This is the target, a bacterial DUF1801 domain-containing protein: MTDNQKTDVDAFLRDTQLVSPENHALIIAIRDMFRKADASFGETIKYGGLVFMSGKDLVGGIFVYRKHLSIEFSVGAGFADPDGFLEGKGKHRRHLKIRTMADLEAKKVATYIAQTVPETGAP
And this is the starting binder, a nanobody: QVQLQESGGGLVQAGGSLRLSCAASGSIDDIRSMGWYRQAPGKEREFVAAIYWLGYTEYADSVKGRFTISRDNAKNTVYLQMNSLKPEDTAVYYCAVSDYDDDLTLYWGQGTQVTVSS

Modelled complex:
Amino acid sequence: MTDNQKTDVDAFLRDTQLVSPENHALIIAIRDMFRKADASFGETIKYGGLVFMSGKDLVGGIFVYRKHLSIEFSVGAGFADPDGFLEGKGKHRRHLKIRTMADLEAKKVATYIAQTVPETGAP
Amino acid sequence: QVQLQESGGGLVQAGGSLRLSCAASGSIDDIRSMGWYRQAPGKEREFVAAIYWLGYTEYADSVKGRFTISRDNAKNTVYLQMNSLKPEDTAVYYCAVSDYDDDLTLYWGQGTQVTVSS
């Protein structure tokens, strides 16, 4: 993450805190989940949201809409989704719609974020 | 099912100002951003400015410092304040919305002509 990208993320988070403390809290919680999944993810602001990079690949992001927040996964169509929580009609992209902090547990957000990290071992 | 209506274009002398408006109606809850693109005769359509739901803004380098995008949430309307206009700003200006939830798809208004005379 370059100094400009870090400055953009800090400004985005500061501005979000002022405009929407509720969305700010959600963004921080979700960001922590991405960091726990892979501490090496790059972070930057793109498309008006906080996005996470694995090398040059955008793997996911957090985006705020009028009445909800979405966690988007670039290759979410390939994720395991036994409860059917993922939404989206794109060829590769899927998302989770989040309205409250309770939704993070209820929609098992951490398990989807874990799937953005390639498997590193084989049995 | 989003309808976009642009207004505010016209003829103005170099150094002057114009304010464009774009009103959105219909299913607006899935719109992530509203913004403006422009197309001069014989050129490709180019990005001008965008505003996202949290108020984050982006500008093309060619307009930064001269143009300001803003939004009135109560009216679902975005504005483009264009100051210090140059003949090079002459183009049809299109309101655009993005629906990033399903795909990176831009939906366009009908456009409004801006002509800057020297």
């Amino acid at each position: 993450m370059t100094d400009n990208q870090k400055t953009d993320v800090d400004a985005f988070l500061r501005d979000t805190q002022l405009v929407s403390p509720e969305n700010h809290a959600l963004i921080i919680a979700i960001r922590d989940m991405f960091r726990k999944a892979d501490a090496s993810f790059g972070e930057t602001i793109k498309y008006g949201g906080l996005v996470f990079m694995s090398g040059k690949d955008l793997v996911g992001g957090i985006f705020v809409y009028r009445k909800h927040l979405s966690i988007e996964f670039s290759v979410g169509a390939g994720f395991a989704d036994p409860d059917g929580f993922l939404e989206g009609k794109g060829k590769h992209r899927r998302h989770l719609k989040i309205r409250t902090m309770a939704d993070l547990e209820a929609k098992k957000v951490a398990t989807y974020i874990a799937q953005t990290v390639p498997e590193t071992g084989a049995p | 099912q989003v309808q976009l209506q642009e207004s505010g274009g016209g003829l103005v002398q170099a150094g002057g100002s114009l304010r464009l408006s774009c009103a959105a109606s219909g299913s607006i809850d899935d719109i992530r951003s509203m913004g403006w693109y422009r197309q001069a005769p014989g050129k490709e359509r180019e990005f001008v400015a965008a505003i996202y739901w949290l108020g984050y803004t982006e500008y093309a380098d060619s307009v930064k410092g001269r143009f300001t995008i803003s939004r009135d949430n109560a009216k679902n309307t975005v504005y483009l304040q264009m100051n210090s206009l140059k003949p090079e700003d002459t183009a049809v200006y299109y309101c655009a919305v993005s629906d990033y939830d399903d795909d990176l798809t831009l939906y366009w208004g009908q456009g409004t002509q801006v002509t800057v005379s020297s």

Residues are numbered sequentially along each chain. The site on the target is a strand surface running through Phe63, Val64, Tyr65 and Arg66, flanked by a helix carrying Phe12 and Thr16 and by loops around Tyr47, Gly48, Lys89 and Arg93. It is rich in positive charge, with Glu72 as an acidic exception.

All three binder loops reach it. In CDR1, Ile28 lies on Arg66, Asp29 pairs with Arg66 and Lys67, Asp30 pairs with Lys97, and Arg32 reaches Phe63, Tyr65 and Glu72. In CDR2, Tyr52 covers Tyr47 and Gly48, Trp53 covers Val64, Tyr65 and Arg66, Leu54 meets Phe12, Thr16 and Val64, and Tyr56 sits on Ile45 and Gly48. In CDR3, Tyr100 and Leu104 lean on Arg93. Everything here, structures and binding effects alike, is computed, not measured.

In the first round, we make three substitutions: Asp30 to Ser, Arg32 to Asn, and Trp53 to Leu. The old residues supply the salt bridge to Lys97, the contacts with Phe63, Tyr65 and Glu72, and the aromatic cover over Val64, Tyr65 and Arg66. Applied to this binder, the trio is predicted to be strongly detrimental to binding the target. The model finds no dependable placement for the variant, so there are no new contacts to read. Leucine offers less surface than tryptophan, which may contribute, but the three changes can't be separated. The starting design remains the reference.

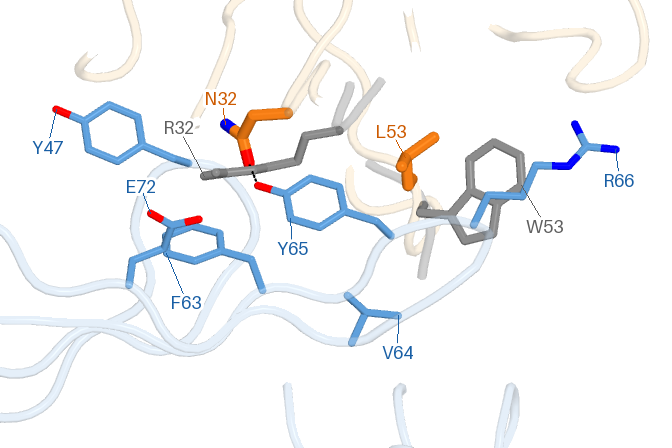
Asn32 and Leu53 in orange over the old Arg32 and Trp53 in gray, with target residues Tyr47, Phe63, Val64, Tyr65, Arg66 and Glu72 in blue. Throughout, dashed lines are the polar contacts of just the one model drawn; the text follows the consensus of the predictions, so the two can differ.

Round two pairs Arg32 to Asn with Asp101 to Glu. Arg32 touches Phe63 and Tyr65 and pairs with Glu72; Asp101, in CDR3, only grazes His95. One would expect this variant, compared with the starting design, to bind the target more tightly. Asn32 still rests on Tyr65. Glu101 now hydrogen-bonds to His68 and Ser70 and forms a salt bridge with Lys97, though it also sits near the like-charged Glu72. The extra length of glutamate probably helps it reach these partners. Asp30 gives up its own bridge to Lys97. Both substitutions carry forward into the new reference.

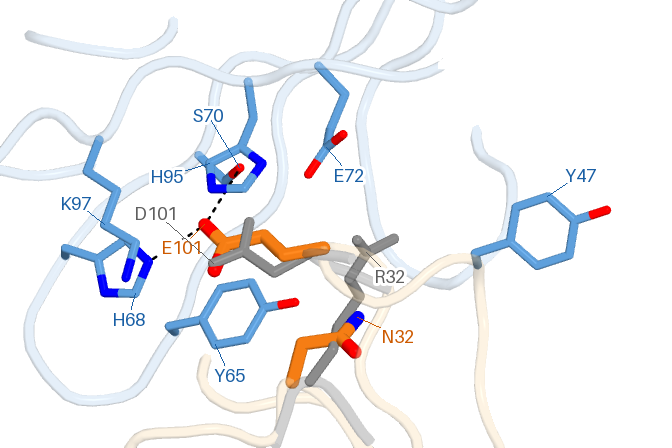
Asp101 to Glu and Arg32 to Asn, with target residues Tyr47, Tyr65, His68, Ser70, Glu72, His95 and Lys97.

Round three brings Leu54 to His, Glu58 to Gln, and Glu101 to Thr. Leu54 sits on Thr16 and Val64, Glu58 hardly meets Tyr47, and Glu101 holds the polar network just described. All told, this variant is predicted to bind the target more weakly. His54 keeps the old neighbours and adds Phe12, and Gln58 remains marginal. Thr101 keeps its backbone hydrogen bond to Tyr65 but loses the side-chain bonds to His68 and Ser70 and the bridge to Lys97. Threonine is short and uncharged, a likely part of the loss. The reference is unchanged.

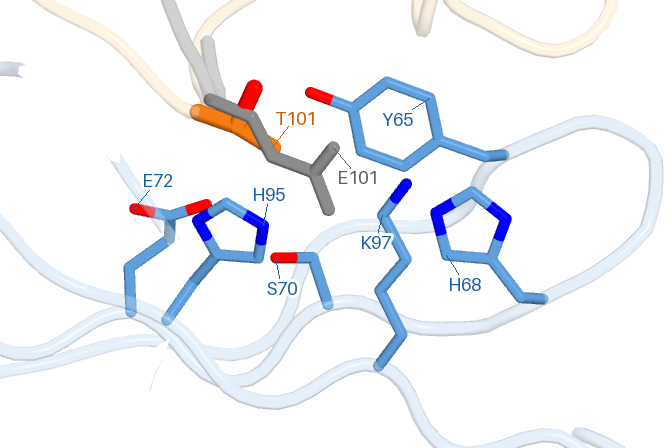
Glu101 to Thr, with target residues Tyr65, His68, Ser70, Glu72, His95 and Lys97.

Round four combines Trp53 to Leu, Leu54 to Asp, and Glu58 to Gln. Trp53 spans Val64, Tyr65 and Arg66; Leu54 meets Thr16 and Val64; Glu58 is peripheral. Our model estimated that this combination greatly diminished binding. It gives no trustworthy arrangement at the interface, so the new side chains can't be assigned contacts. An aspartate facing Val64 is a plausible problem, since it puts charge beside a nonpolar side chain, but Trp53 is gone as well. We keep the reference from round two.

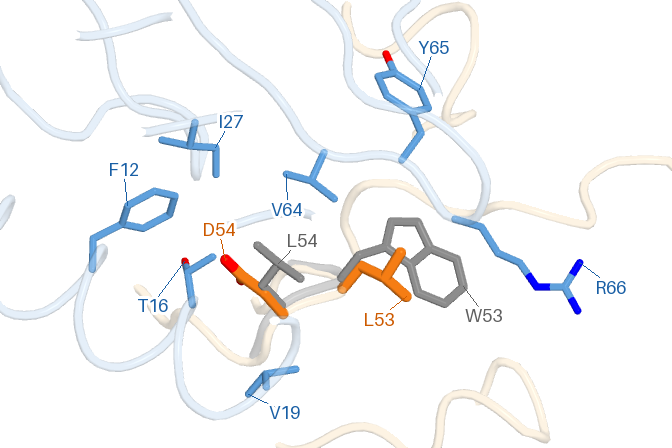
Leu54 to Asp and Trp53 to Leu, the variant laid onto the earlier design's pose, with target residues Phe12, Thr16, Val19, Ile27, Val64, Tyr65 and Arg66.

Round five has two substitutions: Ile28 to Thr and Tyr100 to Gly. Ile28 lies on Arg66. Tyr100 touches Tyr47, Phe63, Glu72 and Arg93, with hydrogen bonds to Arg93 from its side chain and to Tyr65 and Arg93 from its backbone. Together they appear to impair predicted binding to the target severely. Thr28 merely brushes Arg66. Gly100 keeps the backbone bonds but has no side chain to fill the space, and Glu101 loses its bonds to Ser70 and to Tyr65. Lost side-chain contact at both positions is a reasonable reading, though neither is isolated. The reference stands.

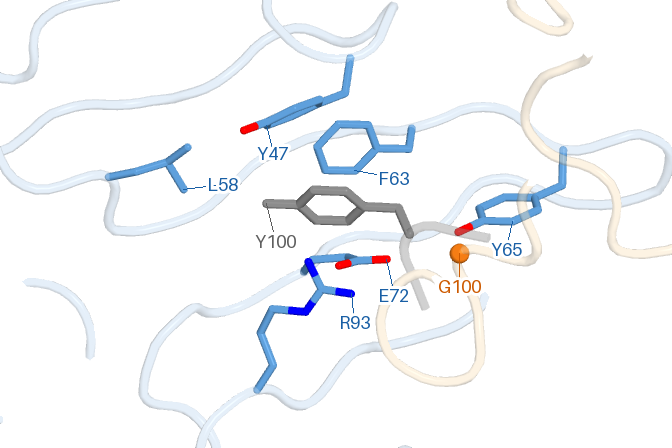
Tyr100 to Gly, with target residues Tyr47, Leu58, Phe63, Tyr65, Glu72 and Arg93.

Round six tries Ile31 to Arg, Tyr52 to Ser, and Asp99 to Glu. Ile31 makes slight contact with Tyr65, Tyr52 covers Tyr47 and Gly48, and Asp99 hydrogen-bonds to Tyr65. Applied to this binder, the set is predicted to be highly detrimental to binding the target. No reliable interface emerges. Serine can't replace the aromatic surface of Tyr52, and that may matter, but the new arginine near a basic surface is an equally open explanation. Nothing is carried forward.

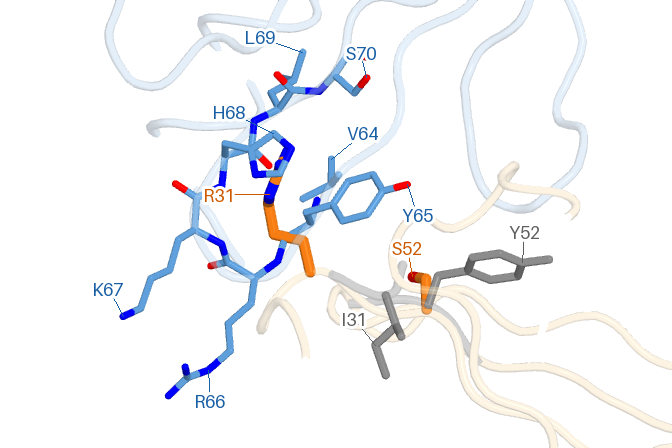
Ile31 to Arg and Tyr52 to Ser, the variant laid onto the earlier design's pose, with target residues Val64, Tyr65, Arg66, Lys67, His68, Leu69 and Ser70.

Round seven is a gentler-looking set: Asn32 to Thr, Tyr100 to Phe, and Glu101 to Asp. Asn32 rests on Tyr65, Tyr100 holds its aromatic and hydrogen-bonding contacts, and Glu101 bonds to His68, Ser70 and Lys97. One would expect the variant, compared with the reference, to bind the target more weakly. Thr32 still touches Tyr65, and Phe100 keeps the packing but not the hydrogen bonds. Asp101 retains Ser70 but drops His68 and Lys97, perhaps because it is shorter; Asp30 picks up Lys97 instead. Round two's design is still the reference.

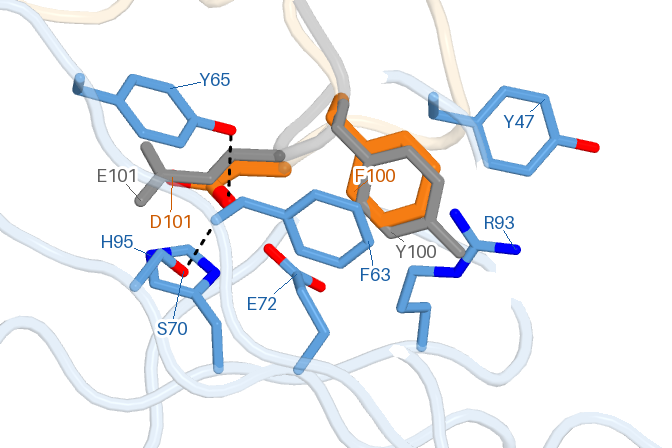
Glu101 to Asp and Tyr100 to Phe, with target residues Tyr47, Phe63, Tyr65, Ser70, Glu72, Arg93 and His95.

Round eight changes Leu54 to Gly, Ser98 to Gln, and Leu106 to Phe. Leu54 touches Thr16 and Val64; the other two make no lasting contact with the target. All told, this variant is predicted to bind the target more strongly. Gly54 makes only glancing contacts, Gln98 gains a side-chain hydrogen bond to the backbone of Tyr47, and Phe106 stays off the target. The longer, polar glutamine may contribute, but the contacts don't settle which substitution matters. All three join the reference.

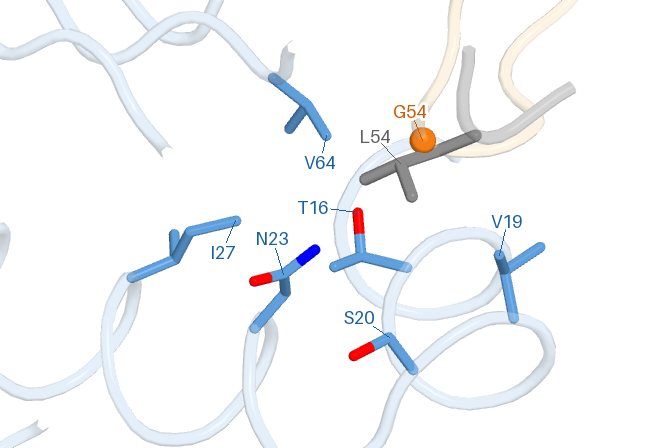
Leu54 to Gly, with target residues Thr16, Val19, Ser20, Asn23, Ile27 and Val64.

Round nine takes Asn32 to Glu, Tyr52 to Arg, and Gly54 to Asp. Asn32 rests on Tyr65, Tyr52 covers Tyr47 and Gly48, and Gly54 lies loosely near Asp15, Thr16, Val19 and Val64. Our model estimated that these changes sharply diminished binding. The predicted interface isn't dependable enough to assign contacts. One possible factor is Asp54, whose negative charge would sit near the target's Asp15. The reference does not move.

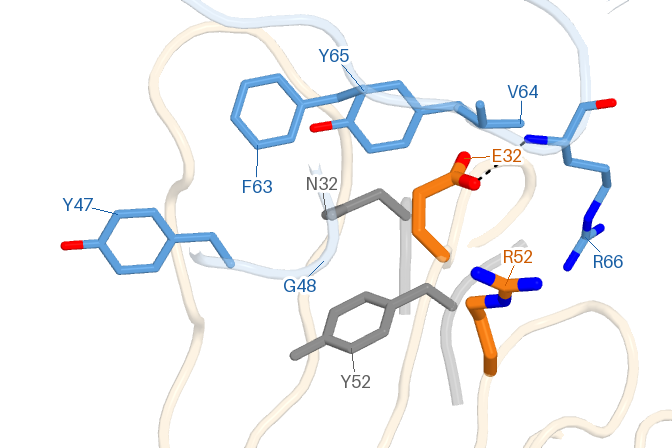
Asn32 to Glu and Tyr52 to Arg, with target residues Tyr47, Gly48, Phe63, Val64, Tyr65 and Arg66.

Round ten makes Asp30 to Asn, Asp99 to Leu, and Tyr100 to Gly. Asp30 skims Tyr65, Asp99 hydrogen-bonds to Tyr65, and Tyr100 packs against Tyr47, Phe63, Glu72 and Arg93. Together they appear to improve predicted binding to the target. Asn30 and Gly100 touch Tyr65 only lightly, and Leu99 has no steady contact. Meanwhile Glu101 adds a backbone hydrogen bond to Arg93, and Asp102 settles on Gly88, its side chain bonding to the backbone of Lys89. Small, flexible Gly100 may let the loop settle this way, but that is tentative. All three carry forward.

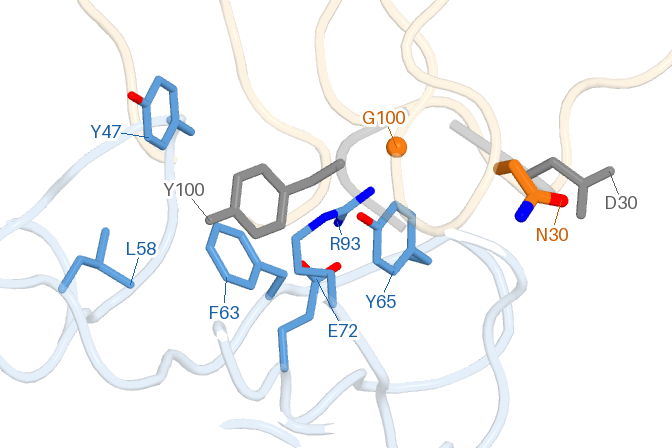
Tyr100 to Gly and Asp30 to Asn, with target residues Tyr47, Leu58, Phe63, Tyr65, Glu72 and Arg93.

Round eleven has Asn30 to Trp, Asn32 to Met, and Asp102 to Tyr. Asn30 is marginal, Asn32 now hydrogen-bonds through its side chain to the backbone of Tyr47, and Asp102 holds Gly88 and Lys89. Applied to this binder, the trio is predicted to be strongly detrimental to binding the target. Again the model can't place the interface with confidence. Methionine can't supply asparagine's hydrogen bond, a possible part of the cost. The round-ten design remains the reference.

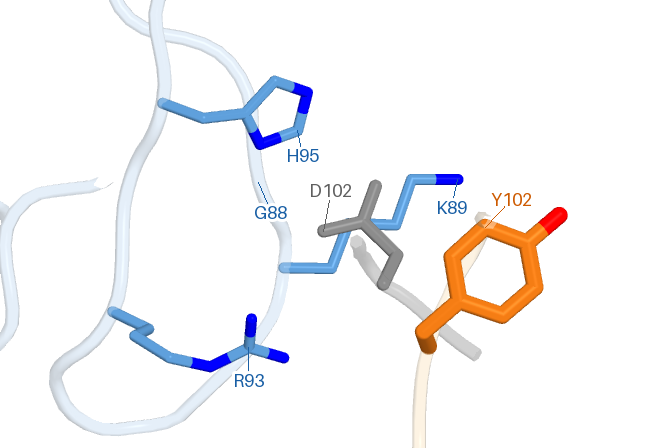
Asp102 to Tyr, the variant laid onto the earlier design's pose, with target residues Gly88, Lys89, Arg93 and His95.

Round twelve sets Asn30 back to Asp, with Gly100 to Asn and Leu104 to Trp. All three old residues make only light contact, with Tyr65 or Arg93. One would expect the variant, compared with the reference, to bind the target far more weakly. Yet Trp104 now packs on Tyr47 and Arg93, and Asp29 and Ile31 gain backbone bonds. Against that, Asn32 switches its bond from the backbone of Tyr47 to that of Val64, and Glu101 loses its backbone bond to Tyr65. The contacts don't clearly explain so large a drop. The reference holds.

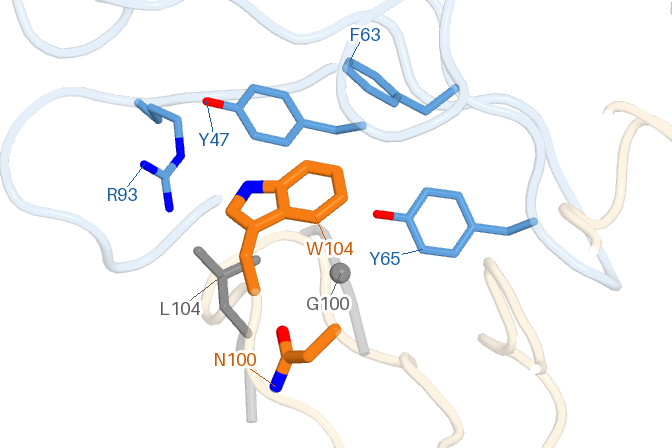
Leu104 to Trp and Gly100 to Asn, with target residues Tyr47, Phe63, Tyr65 and Arg93.

Round thirteen pairs Asn32 to Val with Tyr52 to Trp. Asn32 bonds to the backbone of Tyr47, and Tyr52 covers Tyr47 and Gly48. All told, this variant is predicted to bind the target much more weakly. Val32 packs on Tyr65 but can't make the side-chain hydrogen bond. Trp52 keeps its neighbours and even bonds to the backbone of Tyr47, while Glu101 regains Lys97. Losing asparagine's polar group may count, but the gains leave the size of the fall unexplained. Neither substitution is kept.

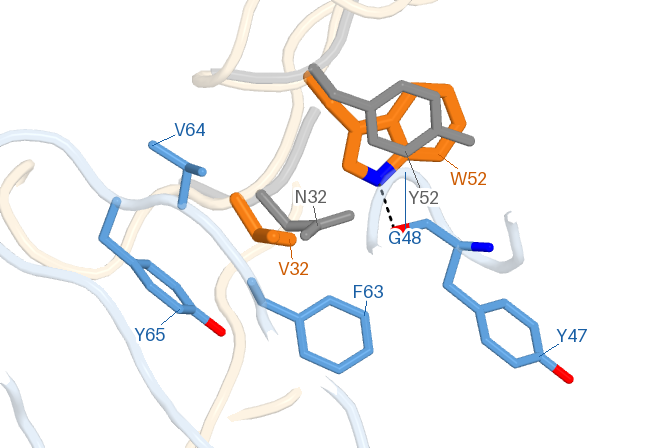
Tyr52 to Trp and Asn32 to Val, with target residues Tyr47, Gly48, Phe63, Val64 and Tyr65.

Round fourteen joins Asn32 to Gly with Trp53 to Leu. The old side chains provide the bond to the backbone of Tyr47 and the cover over Val64, Tyr65 and Arg66. Our model estimated that this pair greatly diminished binding. No firm placement is available for either new residue. Both substitutions remove side-chain surface, a likely handicap, but their shares are unknown. The reference is as before.

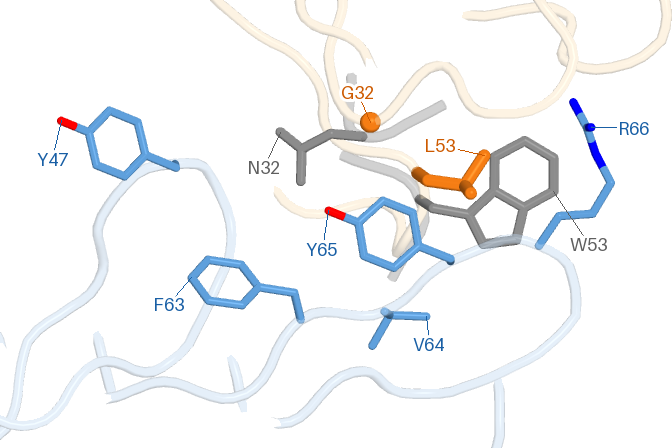
Trp53 to Leu and Asn32 to Gly, with target residues Tyr47, Phe63, Val64, Tyr65 and Arg66.

Round fifteen offers Tyr52 to Asn, Thr57 to Ile, and Gly100 to Leu. Tyr52 covers Tyr47 and Gly48, Thr57 skirts Asp15, and Gly100 skims Tyr65. The set appears to impair predicted binding to the target badly. Asn52 bonds to the backbone of Gly48 but loses the aromatic packing. Leu100 packs on Tyr47 and Phe63, while Glu101 loses its backbone bonds to Tyr65 and Arg93. Perhaps the bulkier Leu100 disturbs its neighbour, though Asn52 is also in play. The reference is retained.

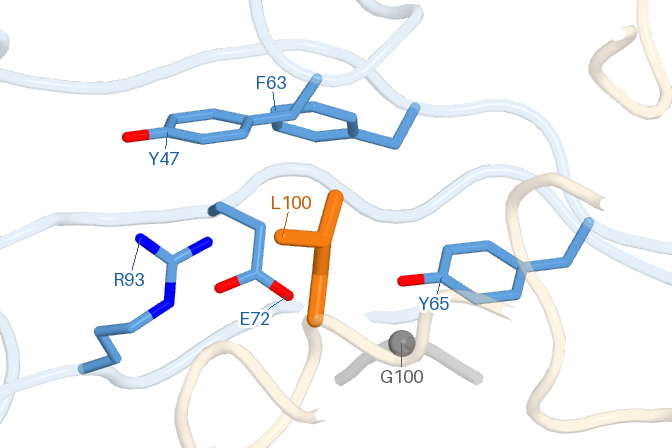
Gly100 to Leu, with target residues Tyr47, Phe63, Tyr65, Glu72 and Arg93.

Round sixteen makes Tyr56 to Phe, Glu101 to Pro, and Leu104 to Ile. Tyr56 packs on Phe12 and Ile45, Glu101 carries backbone bonds to Tyr65 and Arg93 and side-chain bonds to His68 and Ser70, and Leu104 grazes Arg93. Applied to this binder, the trio is predicted to be severely detrimental to binding the target. Phe56 and Ile104 keep their contacts. Pro101 still packs on Tyr65 and His95 but loses every hydrogen bond, as expected without glutamate's acidic group, and Asp102 lets go of Gly88 and Lys89. That is the likeliest source of trouble, though not an isolated one. We return to the reference.

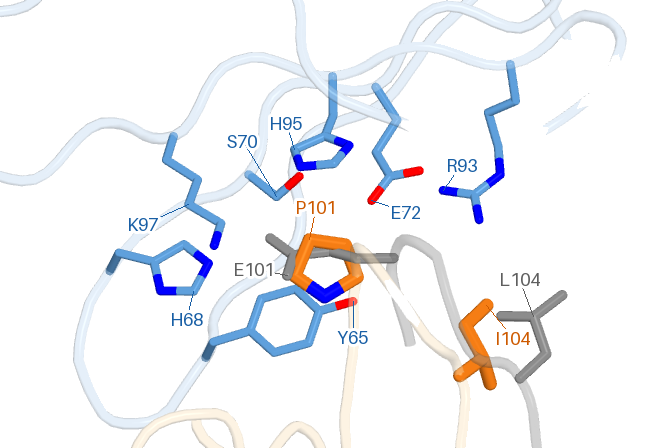
Glu101 to Pro and Leu104 to Ile, with target residues Tyr65, His68, Ser70, Glu72, Arg93, His95 and Lys97.

Round seventeen puts Asn32 to Tyr beside Trp53 to Leu. Asn32 bonds to the backbone of Tyr47, and Trp53 covers Val64, Tyr65 and Arg66. One would expect the variant, compared with the reference, to bind the target far more weakly. Tyr32 keeps the Tyr47 bond, adds Gly48, and packs on Phe63 and Tyr65. Leu53 retains only Tyr65, and in CDR1 Ile28 and Asp29 lose their hold on Arg66 and Lys67. The smaller, nonaromatic Leu53 is a plausible contributor. The reference again stays put.

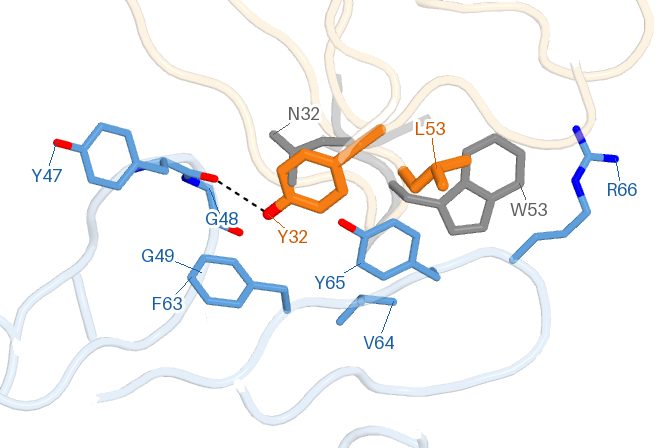
Asn32 to Tyr and Trp53 to Leu, with target residues Tyr47, Gly48, Gly49, Phe63, Val64, Tyr65 and Arg66.

So the best design is the one from round ten, predicted to bind far more strongly than the start: QVQLQESGGGLVQAGGSLRLSCAASGSIDNINSMGWYRQAPGKEREFVAAIYWGGYTEYADSVKGRFTISRDNAKNTVYLQMNSLKPEDTAVYYCAVQLGEDDLTFYWGQGTQVTVSS

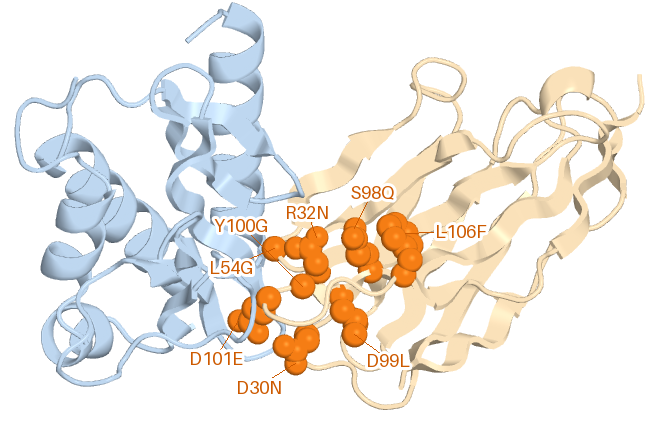
The whole final complex, target in pale blue and binder in pale orange, with the side chains that differ from the start as orange spheres.

What does this target want from a binder? The predictions favor a broad aromatic at 53, over Val64, Tyr65 and Arg66; every set with leucine there falls far behind, though never with leucine alone. They favor tyrosine at 52, against Tyr47 and Gly48; serine, arginine, asparagine and even tryptophan all sit in losing combinations. Tyr56 adds packing on Phe12 and Ile45.

At 101, a glutamate suits the polar pocket of His68 and Ser70, while its backbone serves Tyr65 and Arg93. Threonine, aspartate and proline each lose some of that, always in company. Next door, Asp102 bonds to the backbone of Lys89. In CDR1, Asp29 answers the positive charge of Arg66 and Lys67, Ile28 covers Arg66, and a small polar asparagine at 32 reaches the backbone of Tyr47.

Position 100 depends on context: glycine appears in both a losing and a winning set, so it is no universal rule. At 54, glycine is tolerated in the best design, while aspartate, near the target's Asp15, is best avoided. Avoid, too, trading away the aromatics of CDR2 or the acid at 101. And be wary of counting new contacts as gains: several variants make them and are still predicted to bind far more weakly.